# Recognition of a Charged Surface on a Bacterial UPF0235 Protein

A surface rich in charged and polar groups poses a chemical problem: a binder must compensate for the water it displaces from each of them. The site on the bacterial UPF0235 protein ENG29_02130 was of this kind, mixing acids, bases and a few hydrophobic side chains across strands, loops and a helix.

Target sequence: MAEVNVRVYPGSAIGSIKEATDTIIRIAIKEQAREGKANRALISFLSKALSIPKSRITIVRGNKSRDKVIRIEALRIEEIINRLNKKMKP

Starting antibody Fv: VH: QVQLQESGPGLVKPSETLSLTCTVSGGSWRFAKWSWIRQPPGKGLEWIGYIYGYVQKNYNPSLKSRVTISVDTAKNQFSLNLNSVTAADTAVYYCARFTRLGLRILSEDKKSGVWGQGTPVTVSS VL: DIVMTQSPLSLPVTPGEPASMSCRSSQSVVLPNGTNLLDWYLQKPGQSPQLLIYLASNRASGVSDRFSGSGSGTNFTLKISRVEAEDVGVYYCMQRLHPPITFGPGTKVDIK

Co-folded model of the target and the binder:
Amino acid sequence: MAEVNVRVYPGSAIGSIKEATDTIIRIAIKEQAREGKANRALISFLSKALSIPKSRITIVRGNKSRDKVIRIEALRIEEIINRLNKKMKP
Amino acid sequence: QVQLQESGPGLVKPSETLSLTCTVSGGSWRFAKWSWIRQPPGKGLEWIGYIYGYVQKNYNPSLKSRVTISVDTAKNQFSLNLNSVTAADTAVYYCARFTRLGLRILSEDKKSGVWGQGTPVTVSS
Amino acid sequence: DIVMTQSPLSLPVTPGEPASMSCRSSQSVVLPNGTNLLDWYLQKPGQSPQLLIYLASNRASGVSDRFSGSGSGTNFTLKISRVEAEDVGVYYCMQRLHPPITFGPGTKVDIK
């Protein structure tokens, strides 16, 4: 189980990983920061990018903030970063 | 244990491309920000950019249109290209390695904040 | 961009006396988990910068316990309990939370 620092950029033209380092993960999503849509979109995005079920992804801090701590079960931080880097576009 | 050494020409003509190489000995390429920083004569430090994990590039917006940072792991090197230089680009150029210091201490031999000795570059006709 | 400022810009000292300098950031440099991504470097004359303090308050390996860092959020302090001649140089703070990574203008420490 790992906890990662995440900064979310809602309302972006394209969903993407802007940065994925062991310090912070920066993710752009299309959804606006309203009514929990951004949080659901973030969890869905991470589930796909990491190839893990949504049930293994929990927002543990910053539920109403762009700055979040996210718990990811059954992956070490090194593997999380490795998988996200492989999904980053040149 | 990690050592960095800059190399490249000390004199570059205006409008040309500045090309520098940093040779790395020791340490792992993974989980580190392989960075370029410069210091104009008598002035402070300016971050140019880094590459992380071979693919993540992050450049100072003030230089982004002119900067390329790349890695050649087979030669144990990473490099800086700065296009269209002017006298304002005259500086000592440093390469540096930054890691996740303090989030998880892996070992003493993975220290962050290791810099090369610096290489002076003058842009002049 | 996060603007870093330092005070004083010039700090003349007498060996054996304490010294103190500050660093302020235009925005918080705190990670969501509460970690301050603020480091201090010393650049001795003719040398490259050397890491002194990381994450606001942790001494780098081999750094004398005469050096201490404190602060959080936007306001940070570096203290030297007893200045020695080898401490002469320029002290830079650096934030590494928000690209572009930015440095303060430096505090130049000199012997009176």

Binder residues are marked HC (heavy chain) or LC (light chain) and numbered sequentially along each chain; unmarked residues belong to the target. Each trial modified the template, the best design up to that point. All structures and binding changes came from a predictive model's assessment of each interface, not from measurement.

## The central loop and neighbouring strands

The first trial, HC Y52N/R100K, replaced a tyrosine that lay against Thr21 and Ile81 and hydrogen-bonded to the Asp22 backbone, and an arginine that touched Asp22 and paired with Glu78. Predicted binding was sharply reduced. The variant could not be placed reliably, and neither substitution could be blamed alone.

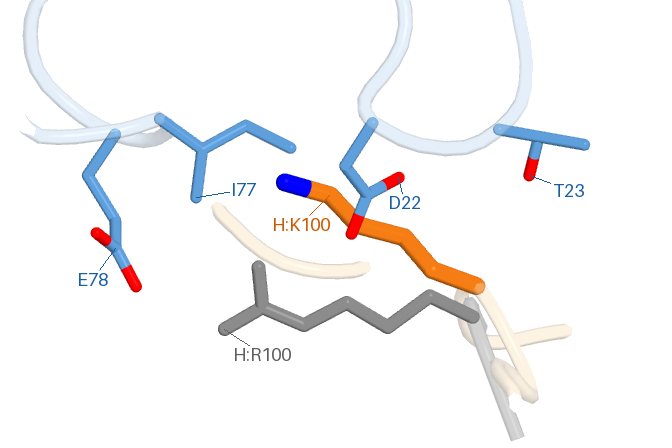
HC R100K overlaid on the earlier pose, with the old side chain gray, the new one orange, and target Asp22, Thr23, Ile77 and Glu78 blue. Each close-up shows one of several predicted models, with close polar atoms joined by dashes; the discussion ignores those that don't recur across predictions.

LC N33D changed an asparagine that rested on Asn5 and bonded to it through the backbone. Modelled affinity climbed, and the variant became the template. The aspartate kept those contacts, adding a hydrogen bond to Asn5 and a backbone bond to Arg61. A negative charge probably suited the neighbourhood of this arginine.

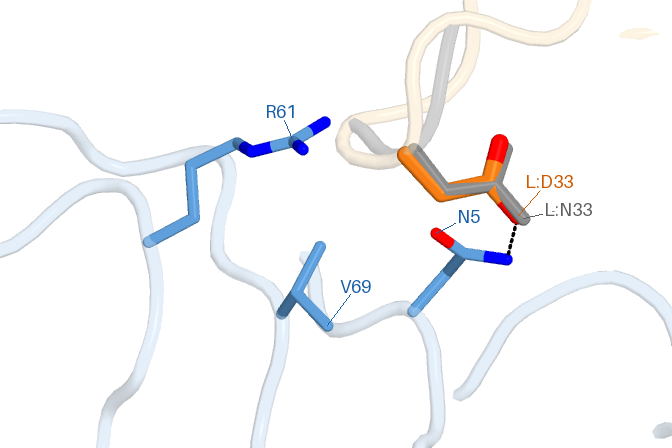
LC N33D with target Asn5, Arg61 and Val69.

## The helix and the flanks of the loop

In HC F31W/I105V, the original phenylalanine contacted Glu78 and Ile81, and the isoleucine Ile77 and Glu78. The predicted advantage went to the template. Tryptophan only grazed Arg76, Ile77 and Glu78, while valine made no lasting contact, suggesting poorer packing along the helix.

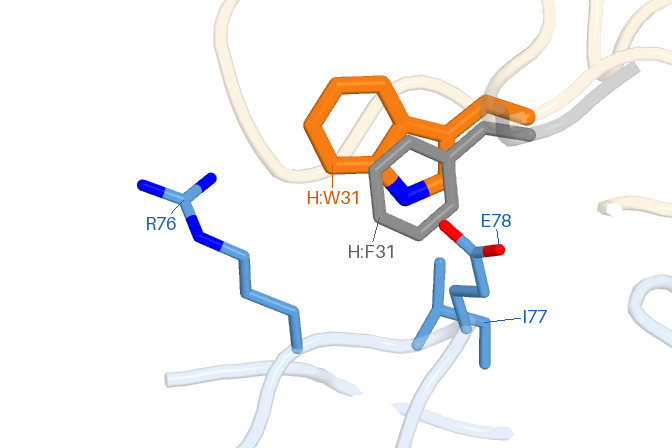
HC F31W with target Arg76, Ile77 and Glu78, the old binder overlaid on the new pose.

HC Y50A/Y52N removed two rings, the first brushing Glu19, the second lying over Thr21 and Asp22 and bonding to the latter's backbone and side chain. According to the model, recognition was probably severely impaired. No dependable pose emerged, although losing the hold on Asp22 was a plausible contributor.

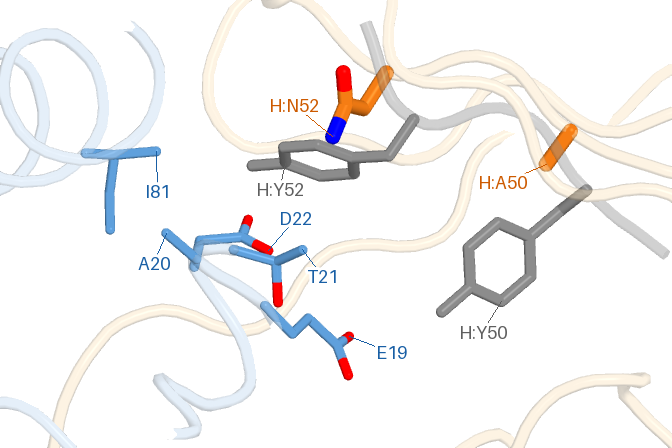
HC Y50A/Y52N with target Glu19, Thr21, Asp22 and Ile81.

HC R30N replaced an arginine that just reached Asn82. It produced a loss in computed binding. The asparagine settled against Glu78 in a shifted pose that separated HC Phe31 from Ile81 and HC Tyr52 from Thr21, so the effect may have been indirect.

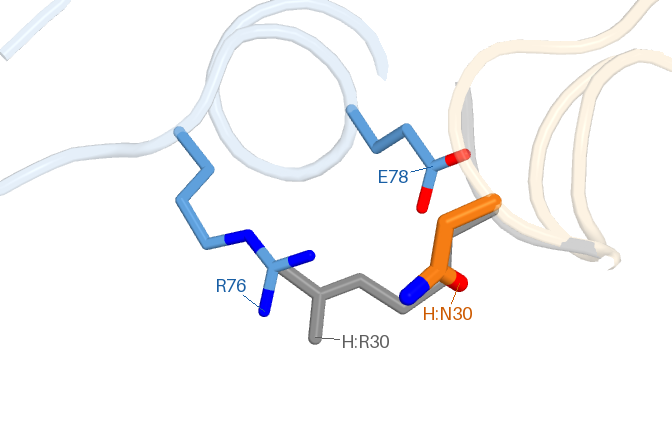
HC R30N with target Arg76 and Glu78, the old binder overlaid on the new pose.

## Both chains across the loop and sheet

LC L37I altered a leucine in marginal contact with Thr23. Binding was predicted to be greatly reduced. Isoleucine touched Thr23 just as lightly, but the binder moved, bringing HC Arg30 near both Arg76 and Glu78. The local contacts did not explain so large a loss.

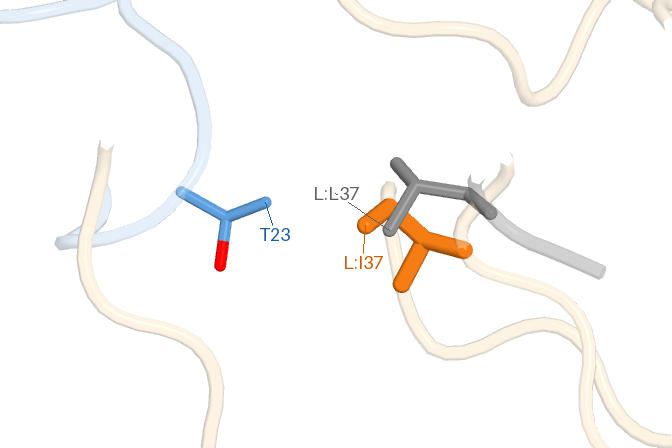
LC L37I with target Thr23.

HC L103I/LC P32D exchanged a leucine lying on Asp22 and Ile77, and a proline nestled against Asn5, Asp67 and Lys68 with a backbone bond to Arg61. Expected affinity fell steeply, and the pose became uncertain. Repulsion between the new aspartate and Asp67 was one possible cause.

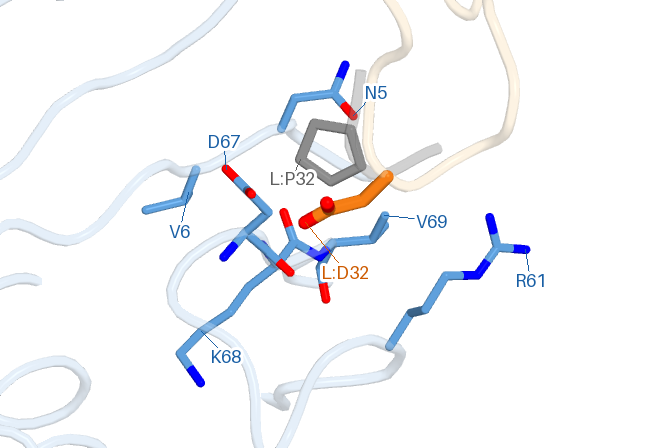
LC P32D overlaid on the earlier pose, with target Asn5, Arg61, Asp67 and Lys68.

HC Y52L/LC L31M replaced the tyrosine holding Asp22 and a leucine spanning Asn5, Thr23 and Ile24. The prediction favored the template by a wide margin. In an altered pose, the new leucine touched only Asp22 and the methionine only Thr23. Both the missing hydroxyl and the reduced packing may have mattered.

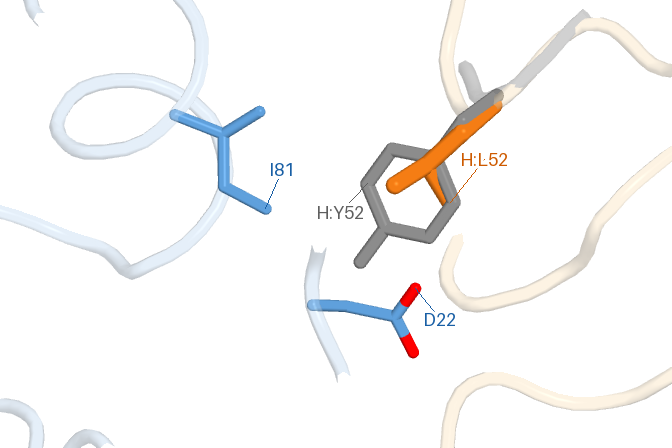
HC Y52L with target Asp22 and Ile81, the old binder overlaid on the new pose.

HC Y52K/Q56G changed the same tyrosine and a glutamine that touched Met88 and bonded to Asn85 and the Ala20 backbone. The model indicated that recognition probably suffered greatly. It gave no reliable arrangement, but glycine has no side chain with which to bridge strand and helix.

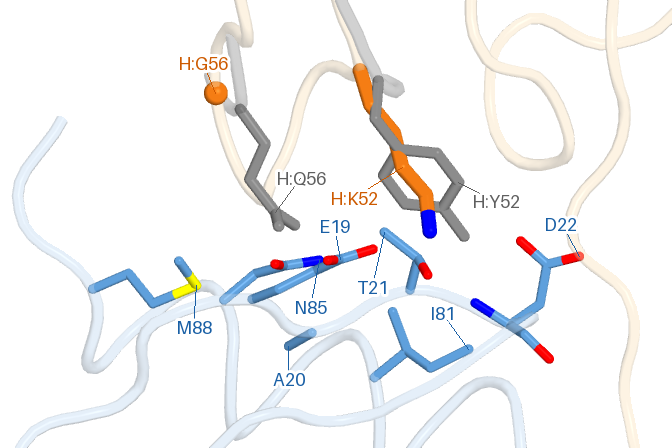
HC Y52K/Q56G overlaid on the earlier pose, with target Ala20, Asp22, Asn85 and Met88.

HC R100K/LC L31R replaced the arginine, now resting on Asp22 and bonded to its backbone, and the leucine over Asn5, Thr23 and Ile24. The pair produced a large predicted loss of binding, with no well-defined pose. Burying a charge near Ile24 may have been costly, though this was not isolated.

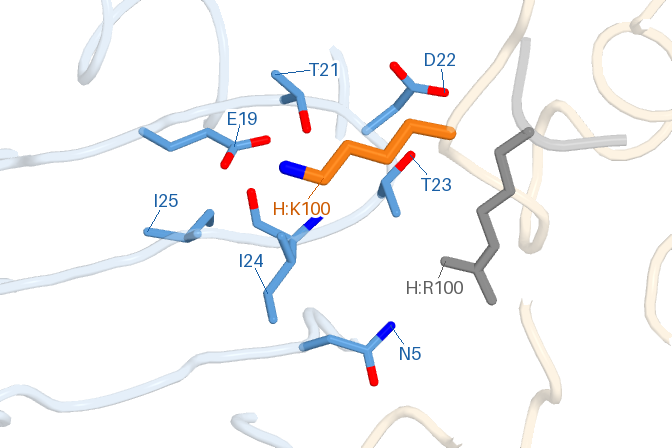
HC R100K overlaid on the earlier pose, with target Asn5, Asp22, Thr23 and Ile24.

## The edges of the site

HC R30Y/LC H98L altered residues that lightly touched Asn82 and Arg26, respectively. Modelled binding was reduced. Tyrosine still skimmed Asn82 and leucine grazed Arg7 and Arg26, but LC Leu97 lost its backbone bond to Arg26. A hydrocarbon may have been a poor partner for this basic patch.

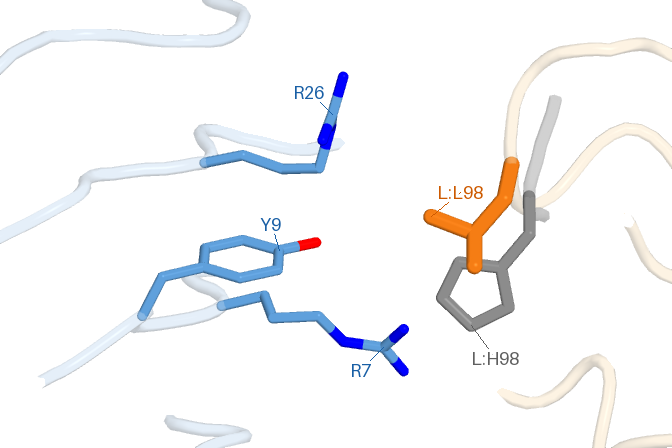
LC H98L with target Arg7, Tyr9 and Arg26.

HC F31H/LC P32L replaced the phenylalanine on Glu78 and Ile81 and the proline against Asn5, Asp67 and Lys68. Computed affinity dropped sharply, leaving no trustworthy pose. Either a more polar ring or the loss of proline's rigidity could have contributed.

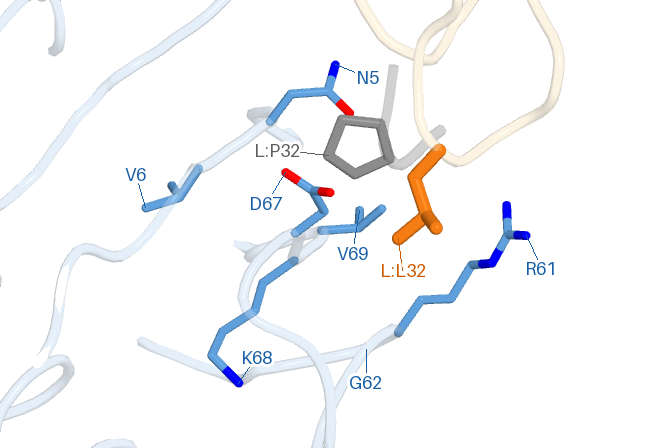
LC P32L with target Asn5, Arg61, Asp67 and Lys68.

HC I105T put a small polar residue where isoleucine had met Ile77 and Glu78. Variant and template were about tied in predicted binding. Threonine made no persistent contact, and the pose shifted, costing HC Phe31 and HC Tyr52 contacts. A new salt bridge from HC Arg30 to Glu78 may have compensated, although it had not rescued LC L37I. The template was retained.

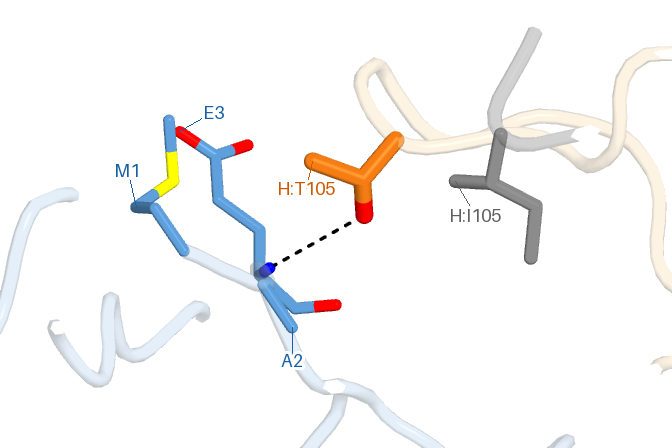
HC I105T with target Met1, Ala2 and Glu3, the old binder overlaid on the new pose.

HC L103F enlarged the leucine touching Asp22 and Ile77. By the model's estimate, this probably impaired recognition. The phenylalanine found no stable partner and the binder shifted, suggesting that the ring fitted this space poorly.

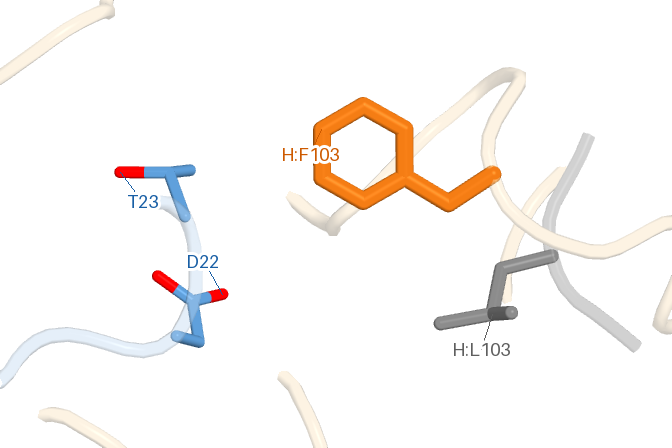
HC L103F with target Asp22 and Thr23, the old binder overlaid on the new pose.

## The third CDR loops, Arg26 and Asp22

HC G102Y/LC H98E replaced a glycine without lasting target contact and the histidine that brushed Arg26. Together they produced a gain in predicted binding, and both entered the template. The tyrosine lightly touched Asp22 and Ile77, while the glutamate formed a salt bridge with Arg26. Charge pairing was a plausible explanation, but the two contributions were not separated.

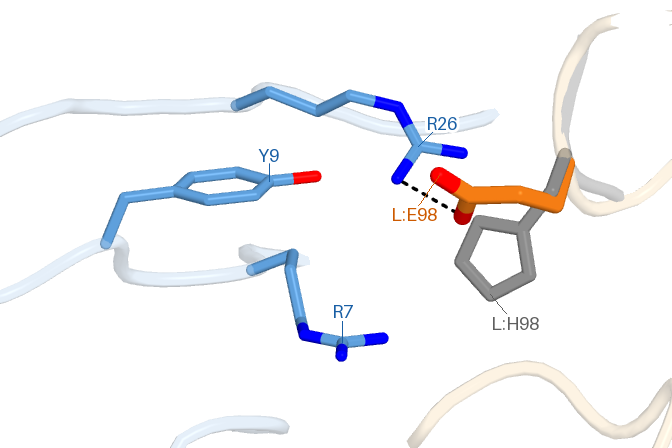
LC H98E with target Arg7, Tyr9 and Arg26.

LC L97H changed the leucine whose backbone bonded to Arg26. Computed binding was reduced. Histidine kept only a glancing contact with Arg26, suggesting that the side chain here helped position the backbone for that bond.

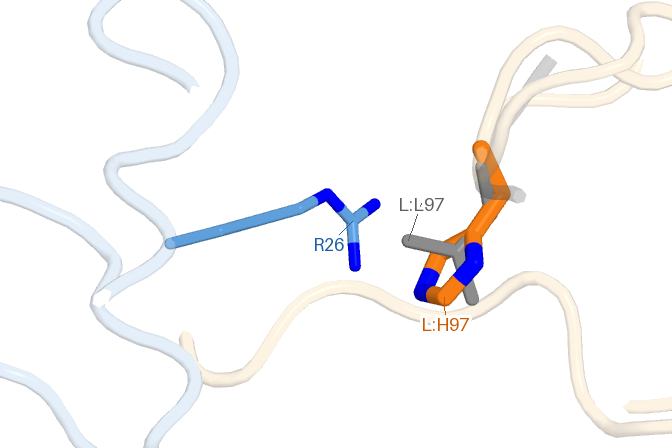
LC L97H with target Arg26.

HC R100Y replaced an arginine that by now only leaned on Asp22. Predicted affinity rose, and the substitution was carried forward. The ring covered Asp22 and Thr23, while HC Lys33 gained a hydrogen bond to Thr23 and HC Leu101 a backbone bond to Asp22. Although LC Leu31 lost contact with Thr23, a flat ring apparently fitted the loop better than a flexible cation.

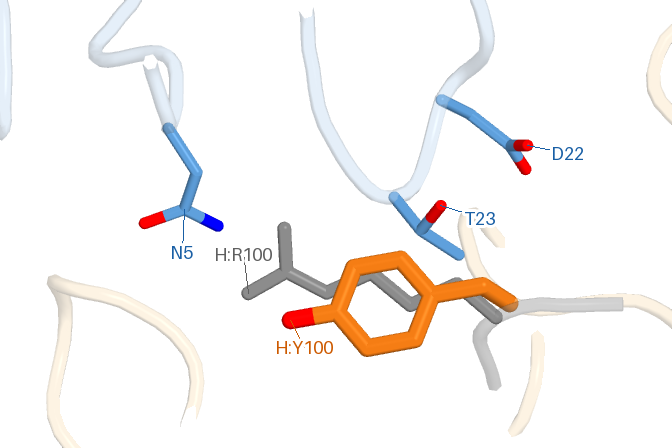
HC R100Y with target Asn5, Asp22 and Thr23.

HC Y100F removed the hydroxyl from that ring over Asp22 and Thr23. The modelled comparison was roughly a tie, and the template kept its tyrosine. Phenylalanine covered the same residues; HC Lys33 lost its bond to Thr23, and LC Leu31 regained contact there. The benefit therefore seemed to come from the ring itself.

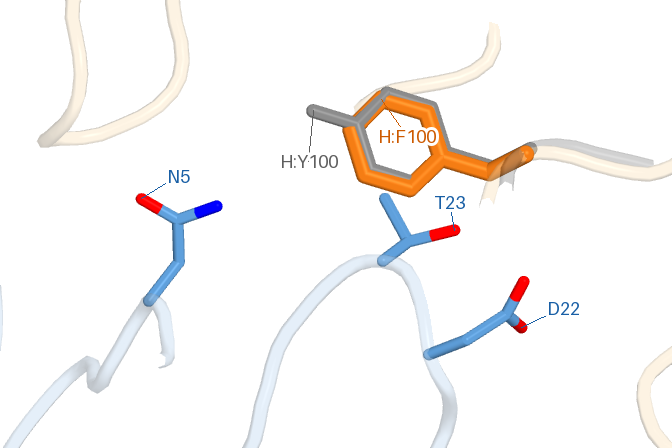
HC Y100F with target Asn5, Asp22 and Thr23.

## The interface as a whole

The best design carried HC R100Y/G102Y and LC N33D/H98E. Its interface was modelled with confidence, and its predicted binding far exceeded that of the starting Fv.

Final sequence: VH: QVQLQESGPGLVKPSETLSLTCTVSGGSWRFAKWSWIRQPPGKGLEWIGYIYGYVQKNYNPSLKSRVTISVDTAKNQFSLNLNSVTAADTAVYYCARFTYLYLRILSEDKKSGVWGQGTPVTVSS VL: DIVMTQSPLSLPVTPGEPASMSCRSSQSVVLPDGTNLLDWYLQKPGQSPQLLIYLASNRASGVSDRFSGSGSGTNFTLKISRVEAEDVGVYYCMQRLEPPITFGPGTKVDIK

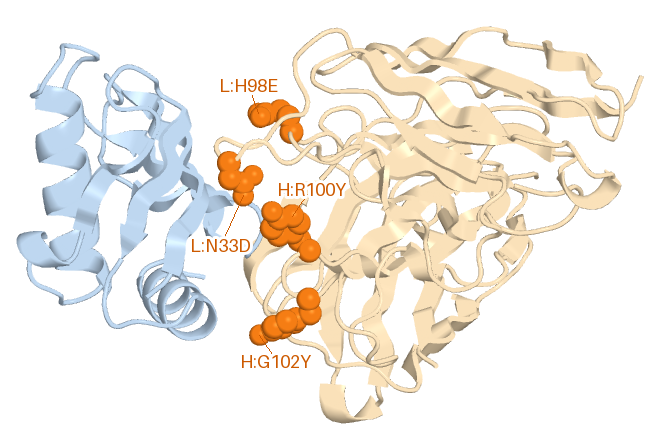
The final complex, with the target pale blue, the binder pale orange, and side chains that differ from the start as orange spheres.

The predictions favored aromatic rings over the target's Thr21 to Thr23 segment: tyrosine or phenylalanine at HC 100, and HC Tyr52 with its hydrogen bonds to Asp22. They also favored acids facing the basic strand residues, namely LC Asp33 near Arg61 and LC Glu98 at Arg26, the latter tested only alongside HC Tyr102, which ultimately bonded to Glu78. HC Phe31 and HC Leu101 supplied hydrophobic packing on the helix, and LC Leu31 and LC Pro32 did so on the strands. HC Lys33 paired with Glu19, while HC Gln56 linked Ala20 to Asn85.

The predictions disfavored asparagine at HC 30, phenylalanine at HC 103, histidine at LC 97 and, especially, isoleucine at LC 37. Every variant replacing HC Phe31, HC Tyr52, HC Gln56, LC Leu31 or LC Pro32 also fared worse. Those changes always came in pairs, so the predictions support keeping these residues without establishing the share of each.